Side-chain preferences of a minibinder against a DUF861 protein

The site on this DUF861 domain-containing protein from Alphaproteobacteria posed a problem of mixed chemistry. Aromatic and aliphatic side chains lay among charged groups on its strands and loops, so a binder had to cover nonpolar surface without stranding polar atoms. All structures and binding effects described here were computed, and none is an experimental finding.

Target sequence: MNKLTLIKGSDRIASSELGEEFKANEPQGEPVAMIRSKDWREGPDAGVWECTPGKWKRAVKNAEFAHFVMGRCQFHHEDGTVLEIAAGDAVYFPAHTRGTWNVIETVRKTYFLLPLE

Starting binder, 72 residues: SEEEDREISRRIAVNVRAKFRKHGFDDVDEGVVEEAVKVVRSGDLRDLMALMAKYPEYAYVFKLAYFQYNPP

Folding the sequences together gives this model.
Amino acid sequence: MNKLTLIKGSDRIASSELGEEFKANEPQGEPVAMIRSKDWREGPDAGVWECTPGKWKRAVKNAEFAHFVMGRCQFHHEDGTVLEIAAGDAVYFPAHTRGTWNVIETVRKTYFLLPLE
Amino acid sequence: SEEEDREISRRIAVNVRAKFRKHGFDDVDEGVVEEAVKVVRSGDLRDLMALMAKYPEYAYVFKLAYFQYNPP
């Protein structure tokens, strides 16, 4: 079925509609970032993700394209590169990207995950 | 170490069982829990998709567990 998916007003969806809150992986100090995430397609590969302030380690095997619609953060790549990210920015993370999130103001992104490759 | 691997898997299994109970699934087969733990640890989206297809009634719980440990 060739069904279109619309995430209407992704920056205005209430946080409670994004599912259960959970702690970010391997948090560093305080505050401890809290995450909500909900898929928007039949598959688990596309949706909306929200994360409150905090530092935490990202080590995700899948590639990801993400468009940030709210907030500010930094991504500290393991190679020493630092990306400054704010609402309106889009980021492509290659498969097996490792680094540390530093979320400064609660961020929200629409994302698409690609299987390993 | 092997000891650390067992502890990580045990913690994930406890969390997976708790999510099943919270979402109304009280007597889930331990084999299913073990499959979910393996998928969560693998972090491979293809494995998650396959698991969801195999047990569609549990798909939401698998997604919650997977993305808790492998957030986008």
């Amino acid at each position: 079925m060739n069904k279109l998916t619309l995430i209407k007003g992704s920056d205005r969806i209430a946080s409670s509609e994004l599912g259960e809150e959970f702690k970010a992986n391997e948090p560093q100090g305080e505050p401890v970032a809290m995450i909500r995430s909900k898929d928007w397609r039949e598959g688990p590969d596309a949706g909306v993700w929200e994360c409150t302030p905090g530092k935490w380690k990202r080590a995700v095997k899948n590639a990801e394209f993400a468009h940030f619609v709210m907030g500010r953060c930094q991504f500290h790549h393991e190679d020493g590169t630092v990306l400054e990210i704010a609402a309106g920015d889009a980021v492509y993370f290659p498969a097996h990207t490792r680094g540390t999130w530093n979320v400064i103001e609660t961020v929200r992104k629409t994302y698409f995950l690609l299987p390993l490759e | 170490s092997e000891e650390e691997d067992r502890e990580i898997s045990r913690r994930i299994a406890v969390n997976v069982r708790a999510k099943f109970r919270k979402h109304g699934f009280d007597d889930v087969d331990e084999g299913v829990v073990e499959e979910a733990v393996k998928v969560v640890r693998s972090g491979d989206l293809r494995d998650l998709m396959a698991l969801m297809a195999k047990y569609p009634e549990y798909a939401y719980v698998f997604k919650l567990a997977y993305f808790q440990y492998n957030p986008p």

At the start, binder K22 and H23 made polar contacts with target E20, while binder L45 and F67 rested on target P44 and L113. The binder's terminal P71 and P72 reached target W56 and W49, respectively. Each trial mutated the best binder so far, called the template.

Trial 1, R46E/Y66F, was flagged as a possible affinity gain. In binder helix 3, glutamate only grazed target P115, where arginine had packed. In helix 4, removing the tyrosine hydroxyl cost a hydrogen bond to target N62. Binder Q68 and P71, however, gained hydrogen bonds to the target backbone, which may explain the benefit. Neither mutation could be credited alone, and both entered the template.

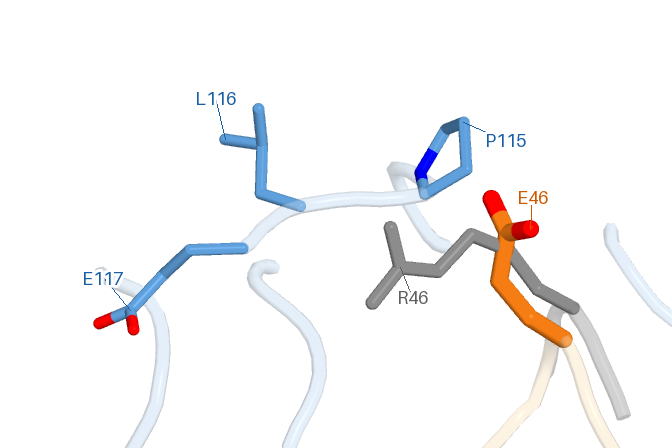
R46E, with the old side chain gray, the new one orange, and target P115, L116 and E117 blue. Dashes in these pictures mark polar contacts in a single prediction; the text counts only contacts that most of the models share.

With Q68K/N70P in trial 2, affinity was predicted to fall sharply. Binder Q68 had engaged target F22, K23 and N25, and binder N70 had touched target V60. The variant could not be placed reliably, leaving the cause unresolved.

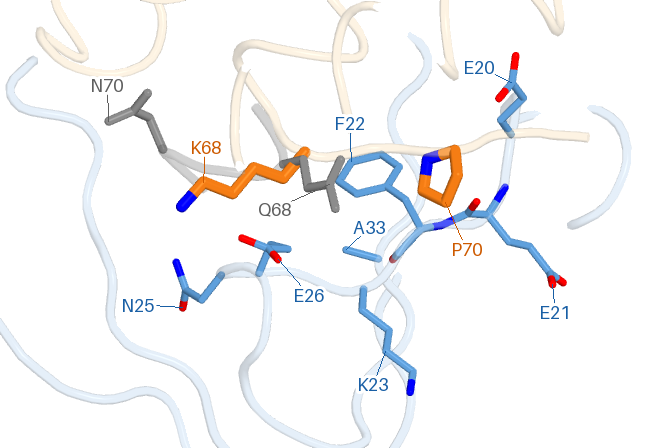
Q68K/N70P overlaid on the template's pose, near target F22, K23 and N25.

Against the template, R11A/P72V in trial 3 was computed to be about equivalent and was not kept. Position 11, in helix 1, made no lasting contact in either form. Valine preserved the packing on target W49 and the backbone bonds to W101 and K109, suggesting that another small nonpolar residue could end the chain.

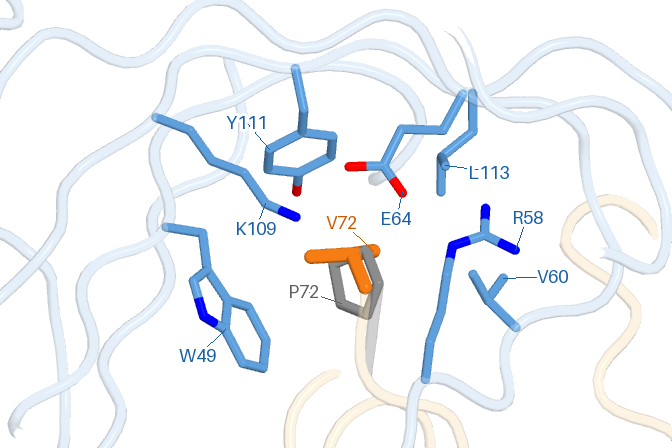
P72V among target W49, V60, K109 and L113.

Trial 4, F67P/P71K, signalled a large loss of predicted affinity. Binder F67 had packed against target I35, P44 and L113, and binder P71 against target W49 and W56. No dependable complex emerged. A proline in helix 4 or a charge beside the tryptophans could each have been responsible.

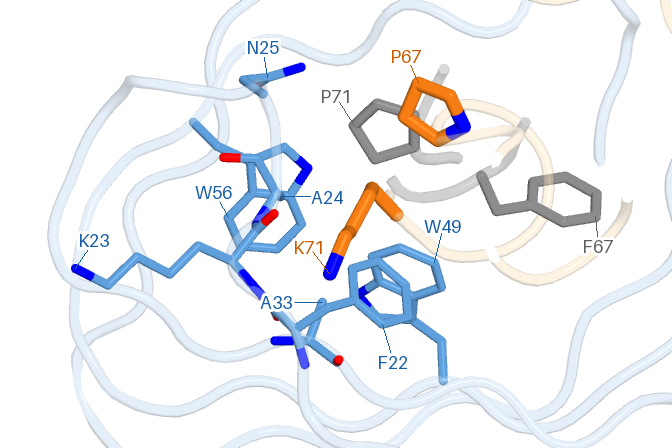
F67P/P71K overlaid on the template's pose, near target F22, W49 and W56.

When the binder carried Q68I in trial 5, its modelled affinity rose. This helix 4 residue gave up a side-chain hydrogen bond to target K23, kept its contact with F22 and its backbone bond to N25, and added packing on N25. The nonpolar fit probably helped, as may a new bond from binder Y60 to target E20. Q68I joined the template.

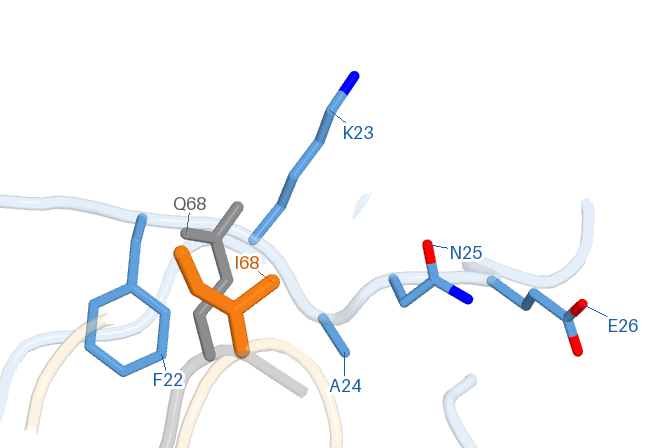
Q68I beside target F22, K23 and N25.

In trial 6, Y69K/P71F was predicted to be far worse than the template. Binder Y69 had leaned on target N25, while binder P71 had bonded to the backbone of target A59 and V60. Losing proline's rigidity may have mattered, but the variant's position was too uncertain to tell.

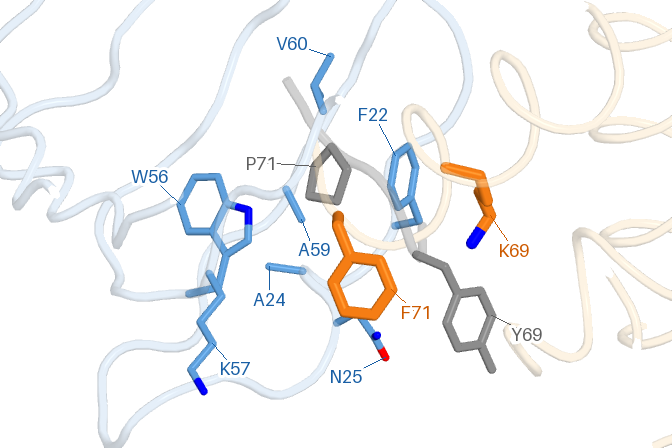
Y69K/P71F with target N25, W56, A59 and V60.

Trial 7, P72D, was flagged for a large predicted loss. The terminal aspartate formed a salt bridge with target K109 and a hydrogen bond with W49, but lay close to the like charge of E64. Repulsion and the cost of shedding water plausibly outweighed the new bonds.

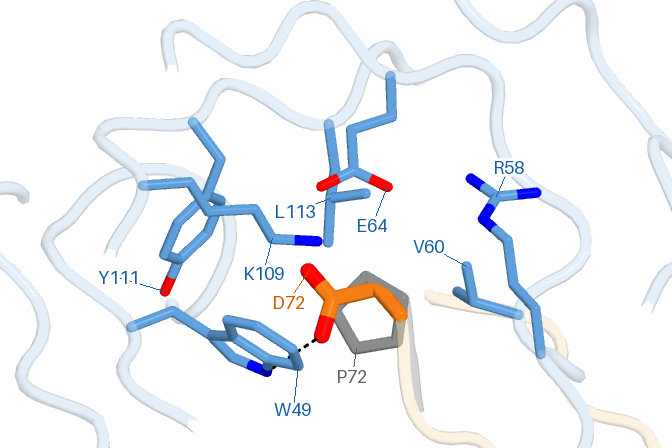
P72D among target W49, E64 and K109.

With L64E/F66R in trial 8, affinity was expected to drop steeply. In helix 4, L64 had covered target E20 and F22, whereas binder F66 had only brushed target V60. A carboxylate near target E20 might have been repelled, although no reliable structure was obtained.

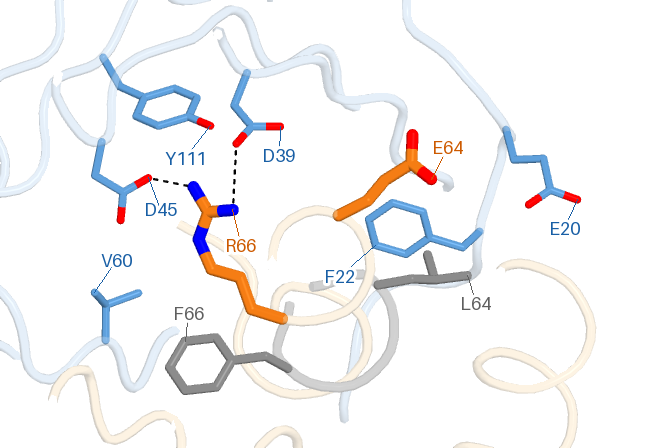
L64E/F66R with target E20, F22 and V60.

Relative to the template, E46R/I68F in trial 9 was computed to be worse. Arginine gained packing on target P115 and E117. Phenylalanine still touched target F22 but lost both the packing and the backbone bond at N25, so the ring may have fitted this loop less well than isoleucine.

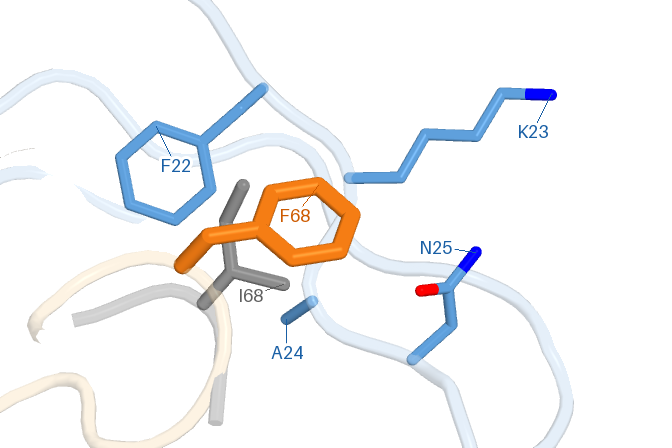
I68F beside target F22 and N25.

Trial 10, L45Y/P72E, pointed to much weaker predicted binding. In helix 3, L45 had rested on target P44, D45 and L113, and binder P72 had met target W49. The variant found no convincing placement. An acidic terminus may again have been unfavorable, but its effect was not isolated.

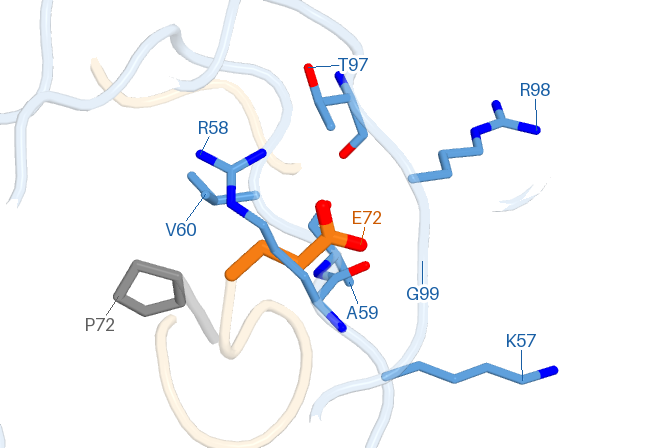
P72E overlaid on the template's pose, near target R58, A59 and V60.

When the binder carried Y60P/A65L in trial 11, predicted affinity increased. Proline gave up tyrosine's hydrogen bond and packing with target E20, and neither new helix 4 residue held a steady target contact. Binder E46 settled onto target P115, but the contacts did not clearly explain the gain. Both mutations entered the template.

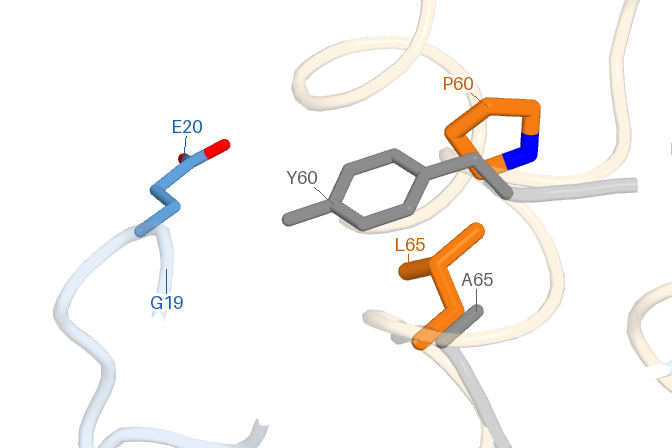
Y60P/A65L with target G19 and E20.

In trial 12, F67Q/I68K was modelled as far worse than the template. Glutamine exchanged packing on target F22, I35, W49 and L113 for hydrogen bonds to S37 and Y111, and lysine lost hold of target N25. Polar bonds seemed a poor substitute for filling a hydrophobic pocket, although either mutation could have contributed.

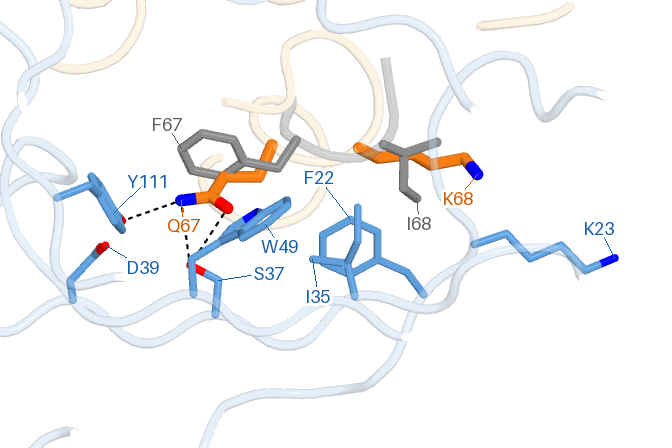
F67Q/I68K among target F22, I35, S37, W49 and Y111.

Trial 13, L45F/I68L, was flagged for a steep fall in predicted affinity. Phenylalanine extended the packing at position 45 to target N62, L114 and P115. Leucine kept the backbone bond to target N25 but no longer packed on F22 or N25, suggesting that shape mattered at position 68 as well as hydrophobicity.

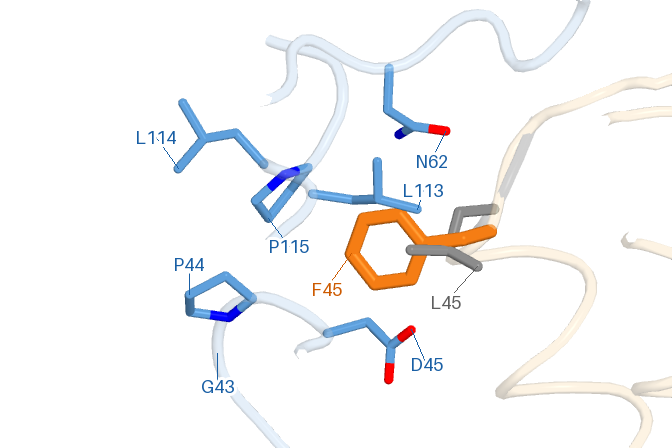
L45F among target D45, N62, L113 and P115.

With L45Y/M52Y in trial 14, affinity was predicted to decline. Binder Y45 kept leucine's contacts and added a hydrogen bond to target D45. Further along helix 3, Y52 abandoned methionine's packing on target W40 and scarcely reached D39, a loss that may have exceeded any gain.

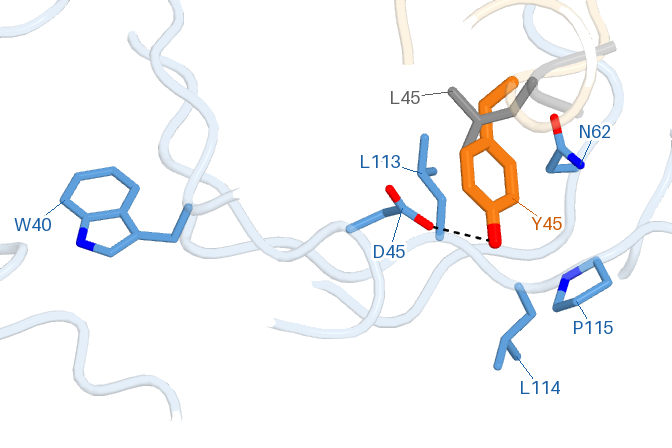
L45Y among target D45, N62 and L113.

Against the template, L64F/Y69F in trial 15 was computed to be far worse. Position 64 still met target E20 and F22, and position 69 still met target N25. Binder P72 lost a backbone bond to target R58, but the contacts otherwise left so large an effect unexplained.

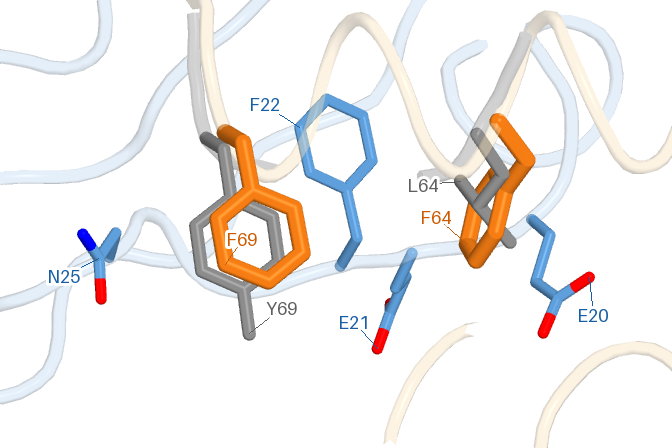
L64F/Y69F with target E20, F22 and N25.

Trial 16, E46R/I68Q, signalled a large predicted loss. Binder E46 had packed on target P115, and binder I68 on target F22 and N25. The variant could not be positioned with confidence, although both restored residues had been accommodated in the starting design.

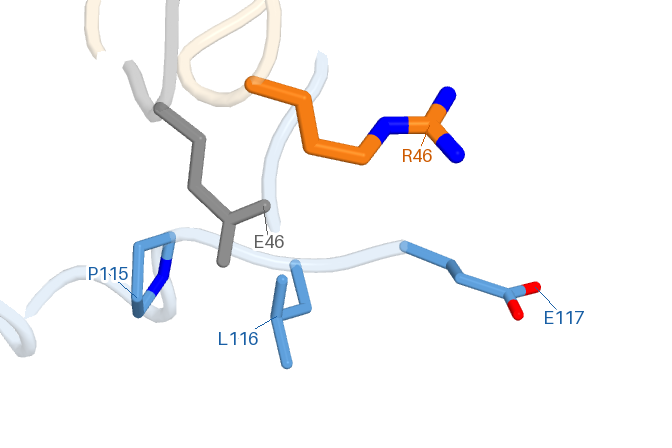
E46R beside target P115, L116 and E117.

When the binder carried E46R/F67Q in trial 17, modelled affinity fell sharply. Arginine left target P115 and only skimmed L116 and E117. Glutamine again traded hydrophobic packing for bonds to target S37 and Y111, and binder I68 lost its backbone bond to target N25. The recurrence implicated F67Q, though it was never tested alone.

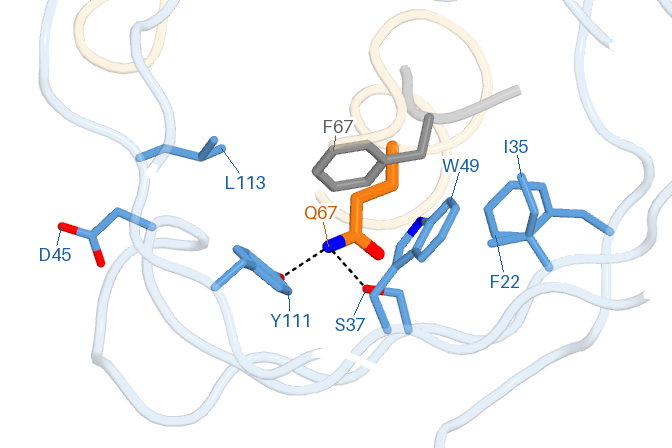
F67Q among target F22, S37, W49 and Y111.

In trial 18, L64W/P71G was predicted to be far worse than the template. Tryptophan touched target F22 but no longer E20. Glycine lost proline's packing on target A24, W49 and W56, and the backbone bonds to target A59 and V60 passed to binder N70, suggesting that the tail had slipped.

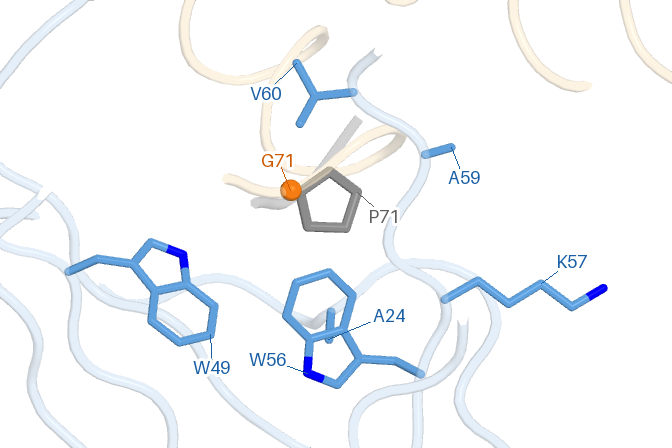
P71G among target A24, W49, W56 and V60.

Trial 19, N70G/P72L, was flagged for a large loss of predicted affinity. Binder N70 had rested on target V60, and binder P72 on target W49 and K109. A looser backbone or a bulkier terminus could have been at fault, but no trustworthy complex was available to distinguish them.

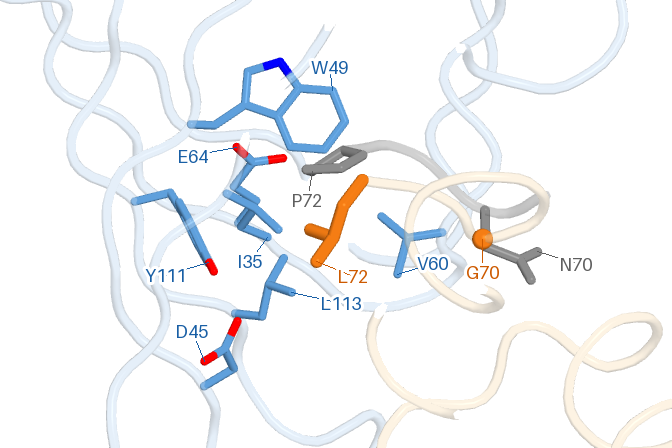
N70G/P72L overlaid on the template's pose, near target W49, V60 and E64.

The best design came from trial 11. It carried R46E/Y60P/A65L/Y66F/Q68I, had a confidently modelled interface, and was predicted to bind far better than the starting binder.

Final sequence: SEEEDREISRRIAVNVRAKFRKHGFDDVDEGVVEEAVKVVRSGDLEDLMALMAKYPEYAPVFKLLFFIYNPP

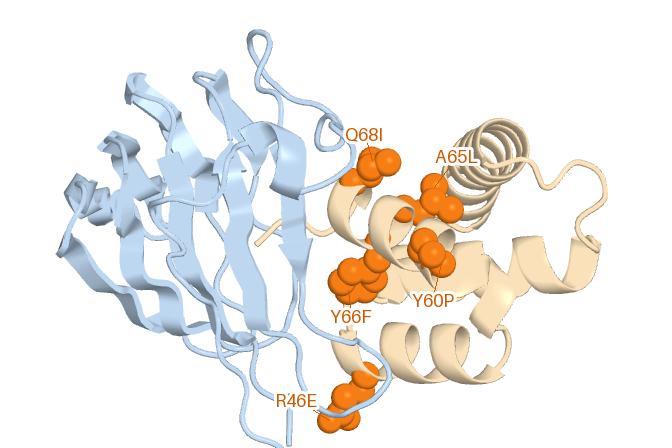
The final complex, with the target pale blue, the binder pale orange and the mutated side chains as orange spheres.

Overall, the predictions favored a closely fitted, largely nonpolar helix 4 and tail, secured by backbone hydrogen bonds. On the binder, this meant aromatic F67 in the pocket of target F22, I35, W49 and L113, branched I68 against target F22 and N25, rigid P71 against the target tryptophans, and proline or valine at position 72. Binder L45, M52 and L64 supplied flanking nonpolar contacts, while K22 and H23 paired with target E20. E46, P60, L65 and F66 in the binder were favored only as paired mutations.

The predictions disfavored an acidic terminus near target E64. Less directly, because the mutations came in pairs, they also argued against polar residues at binder position 67, replacing P71, and aromatic substitutions at positions 45, 52, 64 and 68. Added hydrogen bonds or salt bridges were not enough to improve predicted binding where they displaced nonpolar packing.